Researcher: The target is an SseB protein N-terminal domain-containing protein from an unclassified Streptomyces, possibly just one domain of it.

Target sequence: MRRERELAAAAWLLVAAKDAKAARHEWATYGVALLRCGTLFSAVRMPADLVHAAADSEDREEVAHFLDVVLEGGPVIHDAGSRQFYALSPASTFRYWRIVGTECLGTDAFLGVPATDLTAPDPRCSAYWAVPMDGPGTLCVPGAVVKLVGIGRDALDRAEGEGDE

Starting binder: NPEKIEKIVGRGMGDDMVFLVPVSKMDEFKALYREYEEKRKEAMEEWKRITHSRDDFTIEEIHKVYREHVKVVRKIEKEFKKKVDAVIAQ

The two are predicted to dock like this:
Amino acid sequence: MRRERELAAAAWLLVAAKDAKAARHEWATYGVALLRCGTLFSAVRMPADLVHAAADSEDREEVAHFLDVVLEGGPVIHDAGSRQFYALSPASTFRYWRIVGTECLGTDAFLGVPATDLTAPDPRCSAYWAVPMDGPGTLCVPGAVVKLVGIGRDALDRAEGEGDE
Amino acid sequence: NPEKIEKIVGRGMGDDMVFLVPVSKMDEFKALYREYEEKRKEAMEEWKRITHSRDDFTIEEIHKVYREHVKVVRKIEKEFKKKVDAVIAQ
Repeated sequence: MRRERELAAAAWLLVAAKDAKAARHEWATYGVALLRCGTLFSAVRMPADLVHAAADSEDREEVAHFLDVVLEGGPVIHDAGSRQFYALSPASTFRYWRIVGTECLGTDAFLGVPATDLTAPDPRCSAYWAVPMDGPGTLCVPGAVVKLVGIGRDALDRAEGEGDE
Repeated sequence: NPEKIEKIVGRGMGDDMVFLVPVSKMDEFKALYREYEEKRKEAMEEWKRITHSRDDFTIEEIHKVYREHVKVVRKIEKEFKKKVDAVIAQ
């Protein structure tokens, strides 16, 4: 069931922690743990305006479902505090990602990763899983992330051309 | 304990679904949930078949395909909840 997938995903993610025991305590206490990028995964950072434009919505549930479909089940973190979405991608993505308006976090970067059961906003932290990691090591396909970014850029460009202020 | 009730959290459309399932009905619930997951997976495969067939979809076309996908998933979710309600009401 879902709890088993959450636990397996958590175990996989903890391999990216400097100290797995400390990361578990960070999850329990703060809801978010700092995990190292570049070895097990990289993260494509996308501004919230880009993602919301792609989804044609700012409603949390509508955005979450849109992301789940377009990224074909790939995991996404939303940090509402920093207004960023992070598509967890293969570690190799960092080496070649070159899309303006986005950034891939890889080697030497850290990411605040919410506990795997934190799938909605929580007062403890600004981050949660907009699309949860469905099993250990499930990551976005980079081509799907490229498509998402393209949809969002086209939508922003149209909005600017029609109602630019 | 046949009167013991477990809280089960399932994945809905961008949010969680919450069920209060009697332990005596748990095997039936799990079978229904597995069927629900299979139907959601089929809907995702249809999304892939449509959207991977071309590389020149416009934003309007993608959103149209997406809206049809949403209708399908809403029906799957509604039917699943109806079946769960029937099992629990027994």

How does this minibinder sit?

Modeller: Every structure and outcome here is a computational prediction, not a measurement. The binder's first helix lays M44, W47, K48 and H52 against target V69, V70 and E72, while E37 and R40 form salt bridges with target R5 and D68. Its second helix sets Y66 against target H65, F66 and V69, and I59 against target I151. A small strand-and-loop region adds contacts, including binder D16 with target R2 and T119.

Researcher: Taking this as the current lead, would W47->S + H52->N compromise its hold?

Modeller: Very likely, and severely. Binder W47 covers target V69, V70 and E72 and hydrogen-bonds to the V69 backbone, while H52 bonds to E72. The variant has no reliable pose. Serine cannot replace a broad indole ring, though either mutation could contribute.

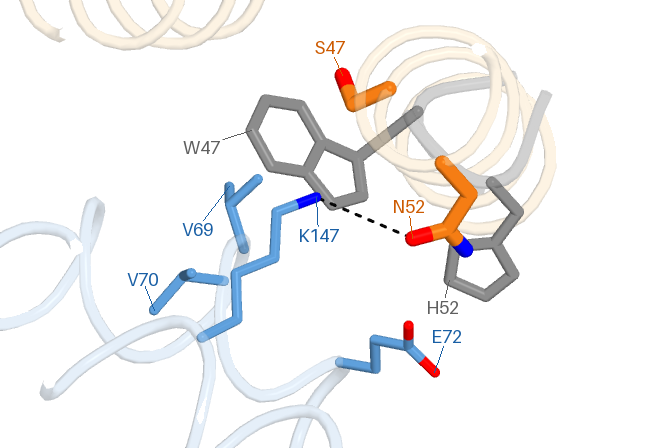
W47->S + H52->N near target V69, V70 and E72, with old side chains gray, new ones orange and target residues blue. Only one of the repeated predictions is pictured each time, with dashes for its possible hydrogen bonds; a bond that most other predictions lack is treated as absent in the text.

Researcher: Does F29->Y + K48->Q improve, impair or maintain binding?

Modeller: It likely impairs it. Tyrosine still rests on target M1, and glutamine adds a hydrogen bond to target E72, but binder D15 leaves target E61. Losing lysine's positive charge beside a glutamate may matter, though the contacts don't settle it.

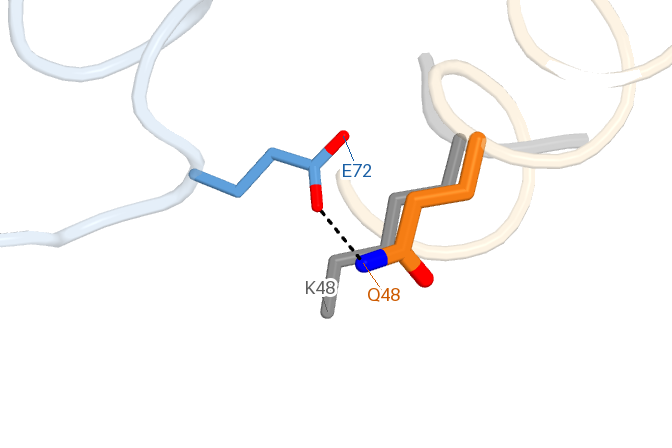
K48->Q beside target E72.

Researcher: If K39->G were built, would it beat the current lead?

Modeller: Most likely, yes, and it becomes the lead. Neither residue at this first-helix position keeps a steady contact with the target, so the contacts leave the gain unexplained.

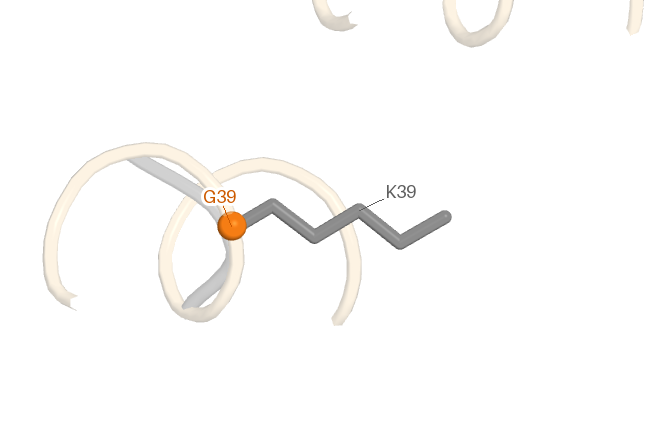
K39->G, with no target residue close enough to draw.

Researcher: How would the binder fare with Y66->N?

Modeller: Likely far worse than the current lead. The tyrosine lies against target H65, F66 and V69, hydrogen-bonding to H65 and the F66 backbone. With asparagine, no dependable pose emerges, presumably because a small amide cannot fill the ring's place.

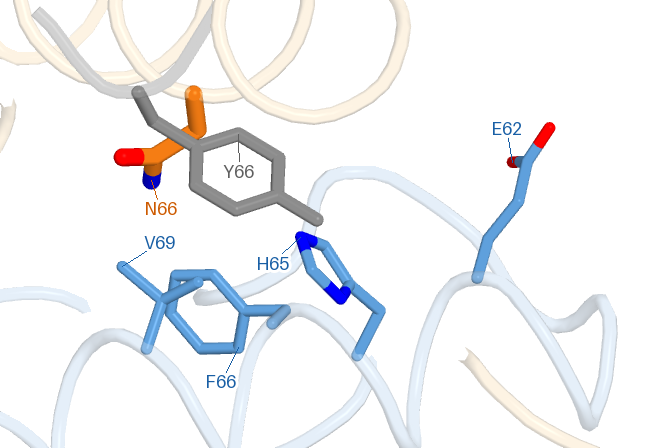
Y66->N among target E62, H65, F66 and V69.

Researcher: Would K30->R + E37->D loosen the hold?

Modeller: Probably, yes. Arginine only grazes target M1, where lysine rests against it, and aspartate loses the salt bridge to target R5, perhaps for lack of reach. Binder D15 gains a bridge to target R60, but D16 loses its bond to target T119. Preserving charge evidently isn't enough.

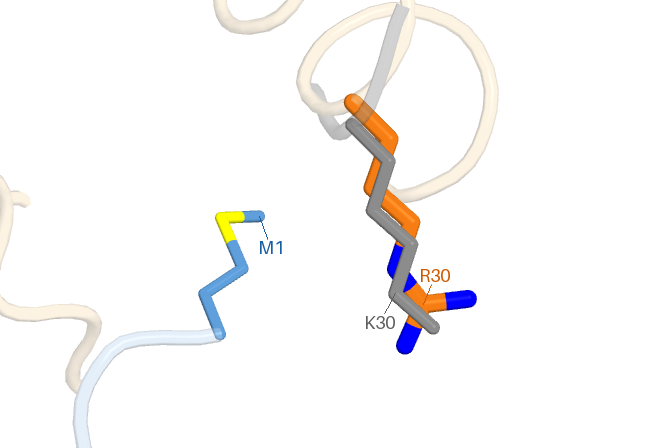
K30->R beside target M1.

Researcher: What is your estimate for I8->V + I59->V?

Modeller: Binding likely improves, and both mutations join the current lead. On the first strand, V8 brushes target M1, where isoleucine has no steady contact. On the second helix, V59 keeps target I151 and D154 but gives up A155. These small changes don't reveal which mutation helps.

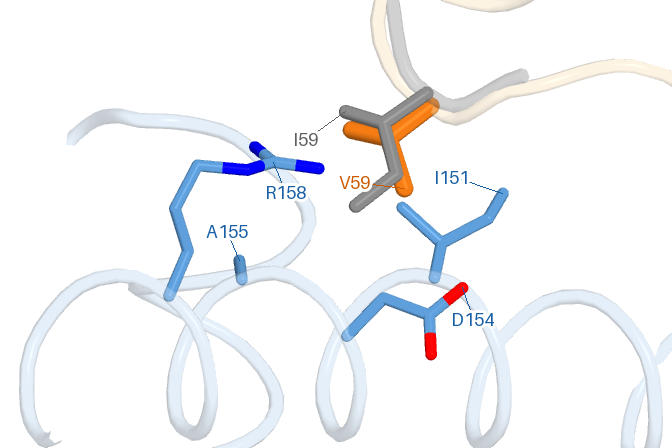
I59->V near target I151, D154, A155 and R158.

Researcher: Would a K30->L + T51->D variant outdo the current lead?

Modeller: Probably not; it would fall short. Leucine loses target M1. Threonine only skims target E72 and K147, whereas aspartate bridges to K147 but brings its negative charge close to E72. Binder R40 also loses its bridge to target D68. The new ion pair seems not to repay these costs.

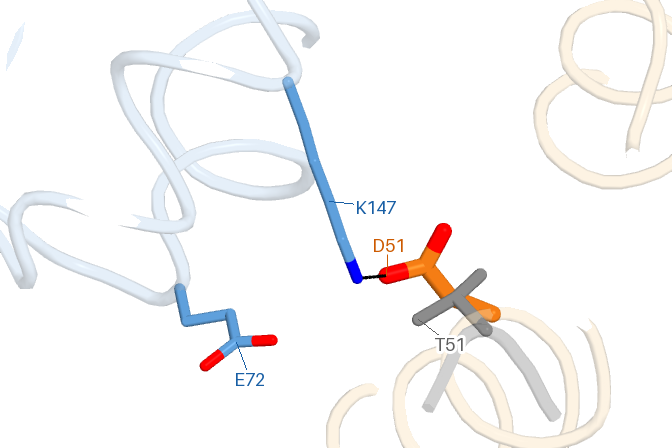
T51->D near target E72 and K147.

Researcher: Were the binder to carry K64->E, how would it compare?

Modeller: Likely on par, so the current lead stays. Neither side chain at this second-helix position steadily touches the target, which may be why the charge reversal is tolerated.

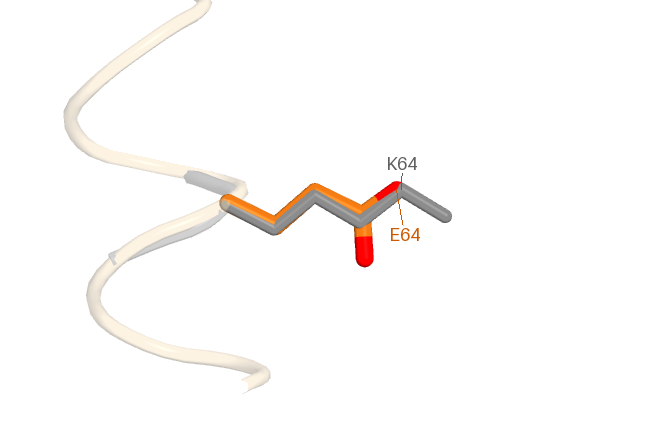
K64->E, with no target residue within drawing range.

Researcher: Is G10->V likely to weaken the hold?

Modeller: Yes, it probably does. This first-strand glycine just reaches target R2, while valine brushes M1 instead. Nearby, binder R11 trades its bond to the target A130 backbone for a bridge to D68, and D16 loses target T119. The added bulk may disturb how the strands sit.

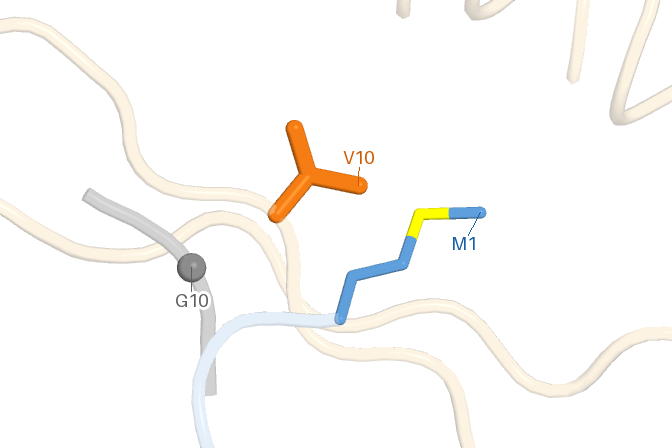
G10->V beside target M1.

Researcher: Does H69->N help, hurt or leave binding unchanged?

Modeller: It likely helps, and joins the current lead. Asparagine keeps histidine's contact with target V69 and adds a hydrogen bond to target H65. Binder Y66 gives up its own bond to H65, while V73 settles against that ring. The compact amide seems to suit this spot.

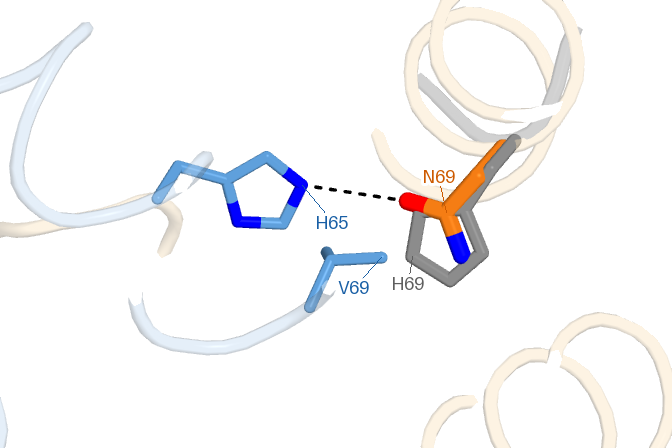
H69->N beside target H65 and V69.

Researcher: Assuming Y66->H were built, would it come out ahead?

Modeller: Probably not; it would fall far short. Histidine still touches target H65 and F66, but loses V69, and its backbone hydrogen bond moves from target F66 to E62. Together with the asparagine trial, this suggests the site needs tyrosine's size and reach.

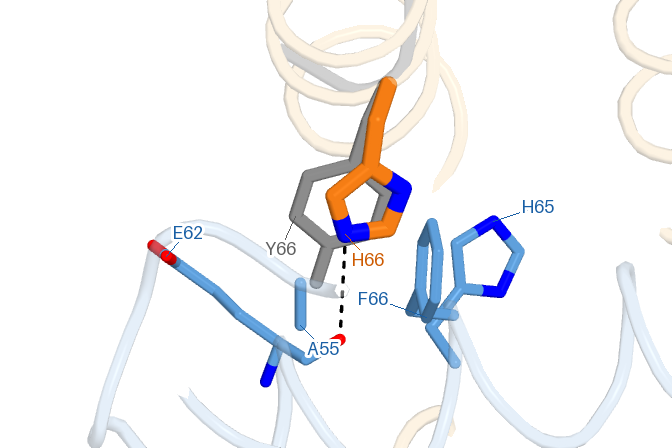
Y66->H near target E62, H65 and F66, with the old binder overlaid on the new pose.

Researcher: How would T51->W fare against the current lead?

Modeller: Likely much worse. Threonine's light touch on target E72 and K147 gives way to tryptophan against V70 and I151. The whole pose shifts, and binder R11 loses target A130 and P132. The ring may be too large for the original arrangement.

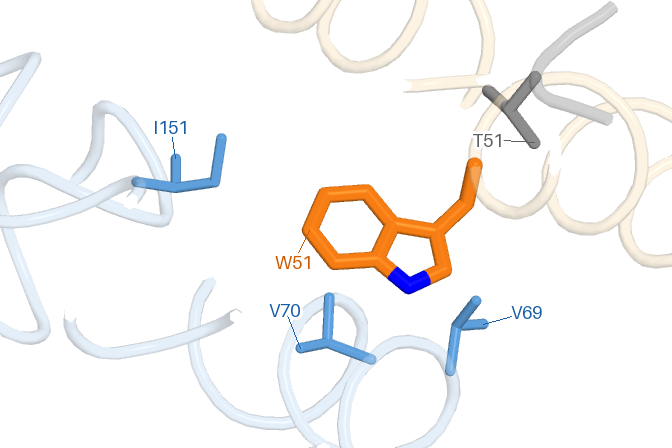
T51->W near target V69, V70 and I151, with the old binder overlaid on the new pose.

Researcher: Would R40->P + W47->M compromise the hold?

Modeller: Yes, it is predicted to weaken greatly. Proline loses the salt bridge to target D68 and may distort the first helix. Methionine touches target H65 in place of tryptophan's V69, V70 and E72. The binder shifts, pulling K30 and Y33 off target M1. Either mutation could be responsible.

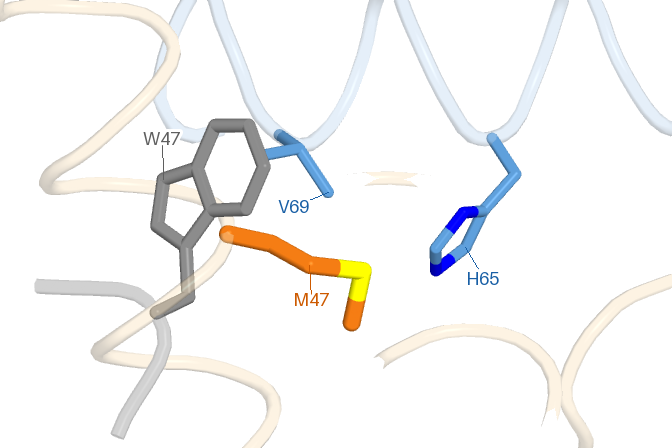
W47->M near target H65 and V69, with the old binder overlaid on the new pose.

Researcher: What effect do you expect from V73->S?

Modeller: It likely maintains binding, and isn't carried forward. Serine only grazes target H65, where valine rests against it, while binder V8 sits more closely on target M1. The valine contact seems dispensable.

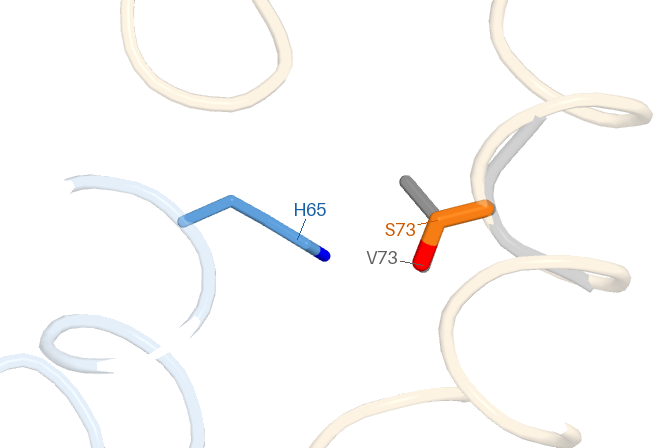
V73->S beside target H65.

Researcher: Would a binder with G14->M + H52->N beat the current lead?

Modeller: Probably not, by a wide margin. The loop glycine skims target R60, E61, A64 and H65, whereas methionine presses on E61 and E62. Asparagine bonds to target K147 instead of E72. Binder R11 and D16 lose their bonds to target A130 and T119. Loop crowding is plausible, but H52->N is never tried alone and could share the blame.

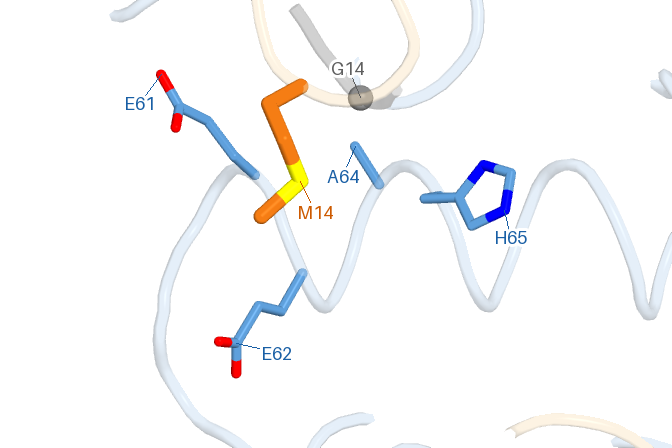
G14->M near target E61, E62, A64 and H65.

Researcher: Were it to carry G10->D + M13->K, how would it do?

Modeller: Likely far worse than the current lead. Aspartate, like glycine, only brushes target R2. Lysine abandons methionine's contact with target H65 for D68, and puts a positive charge near R2. Binder R11 loses target A130 and P132. Added charge or bulk may unsettle this region.

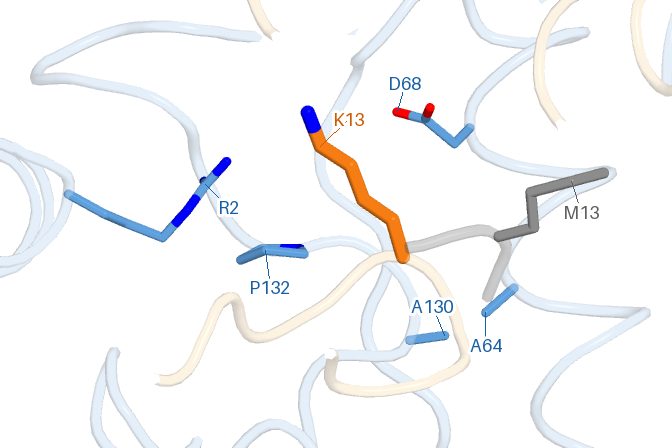
M13->K near target R2, A64, D68, A130 and P132, with the old binder overlaid on the new pose.

Researcher: Would D15->G + N69->H weaken the hold?

Modeller: Probably, yes. Glycine removes a like-charge pairing with target E61, but also most of that contact. Restoring histidine keeps target V69 but forfeits the hydrogen bond to H65, and binder V73 leaves H65 too. That fits asparagine's earlier advantage, though glycine's share is unknown.

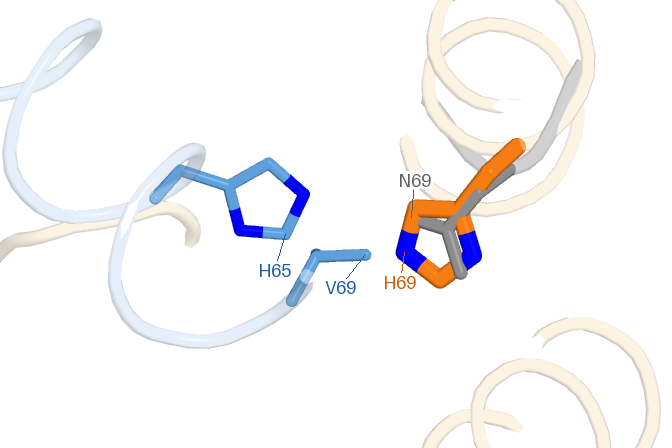
N69->H beside target H65 and V69.

Researcher: Which design is best overall?

Modeller: The one carrying I8->V + K39->G + I59->V + H69->N. It is predicted to bind far better than the start, with a confidently modelled interface.

Final sequence: NPEKIEKVVGRGMGDDMVFLVPVSKMDEFKALYREYEEGRKEAMEEWKRITHSRDDFTVEEIHKVYRENVKVVRKIEKEFKKKVDAVIAQ

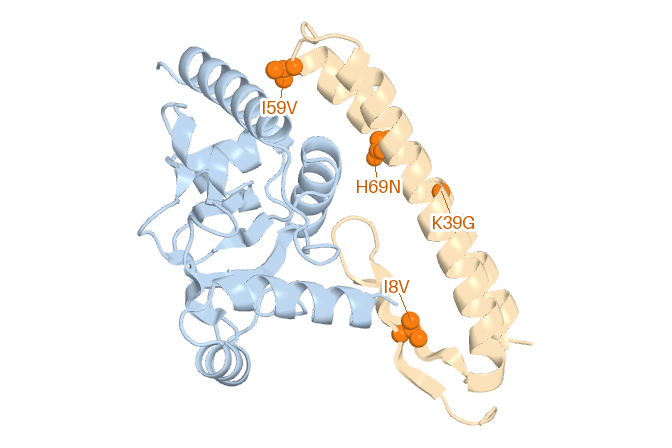
The final complex, target pale blue and binder pale orange, with side chains that differ from the start as orange spheres.

Researcher: What does this target want from a binder?

Modeller: The predictions favor large aromatic side chains on the patch formed by target H65, F66, V69 and V70. The evidence is clearest for binder Y66, since W47 changes only alongside other mutations. Beside them, asparagine at binder position 69 bonds to target H65, and a modest hydrophobic residue at 59 meets target I151.

Around that core, the favored design pairs binder D16, E37 and R40 with target R2, R5 and D68 respectively, and keeps K48 and H52 beside target E72. It retains glycine at binder position 10 and, on weaker evidence, G14 and M13.

The predictions argue against shrinking the two aromatics, placing a bulky ring at binder position 51, or crowding the first strand and loop. A new salt bridge or hydrogen bond is no assurance of better predicted binding when existing contacts are lost with it.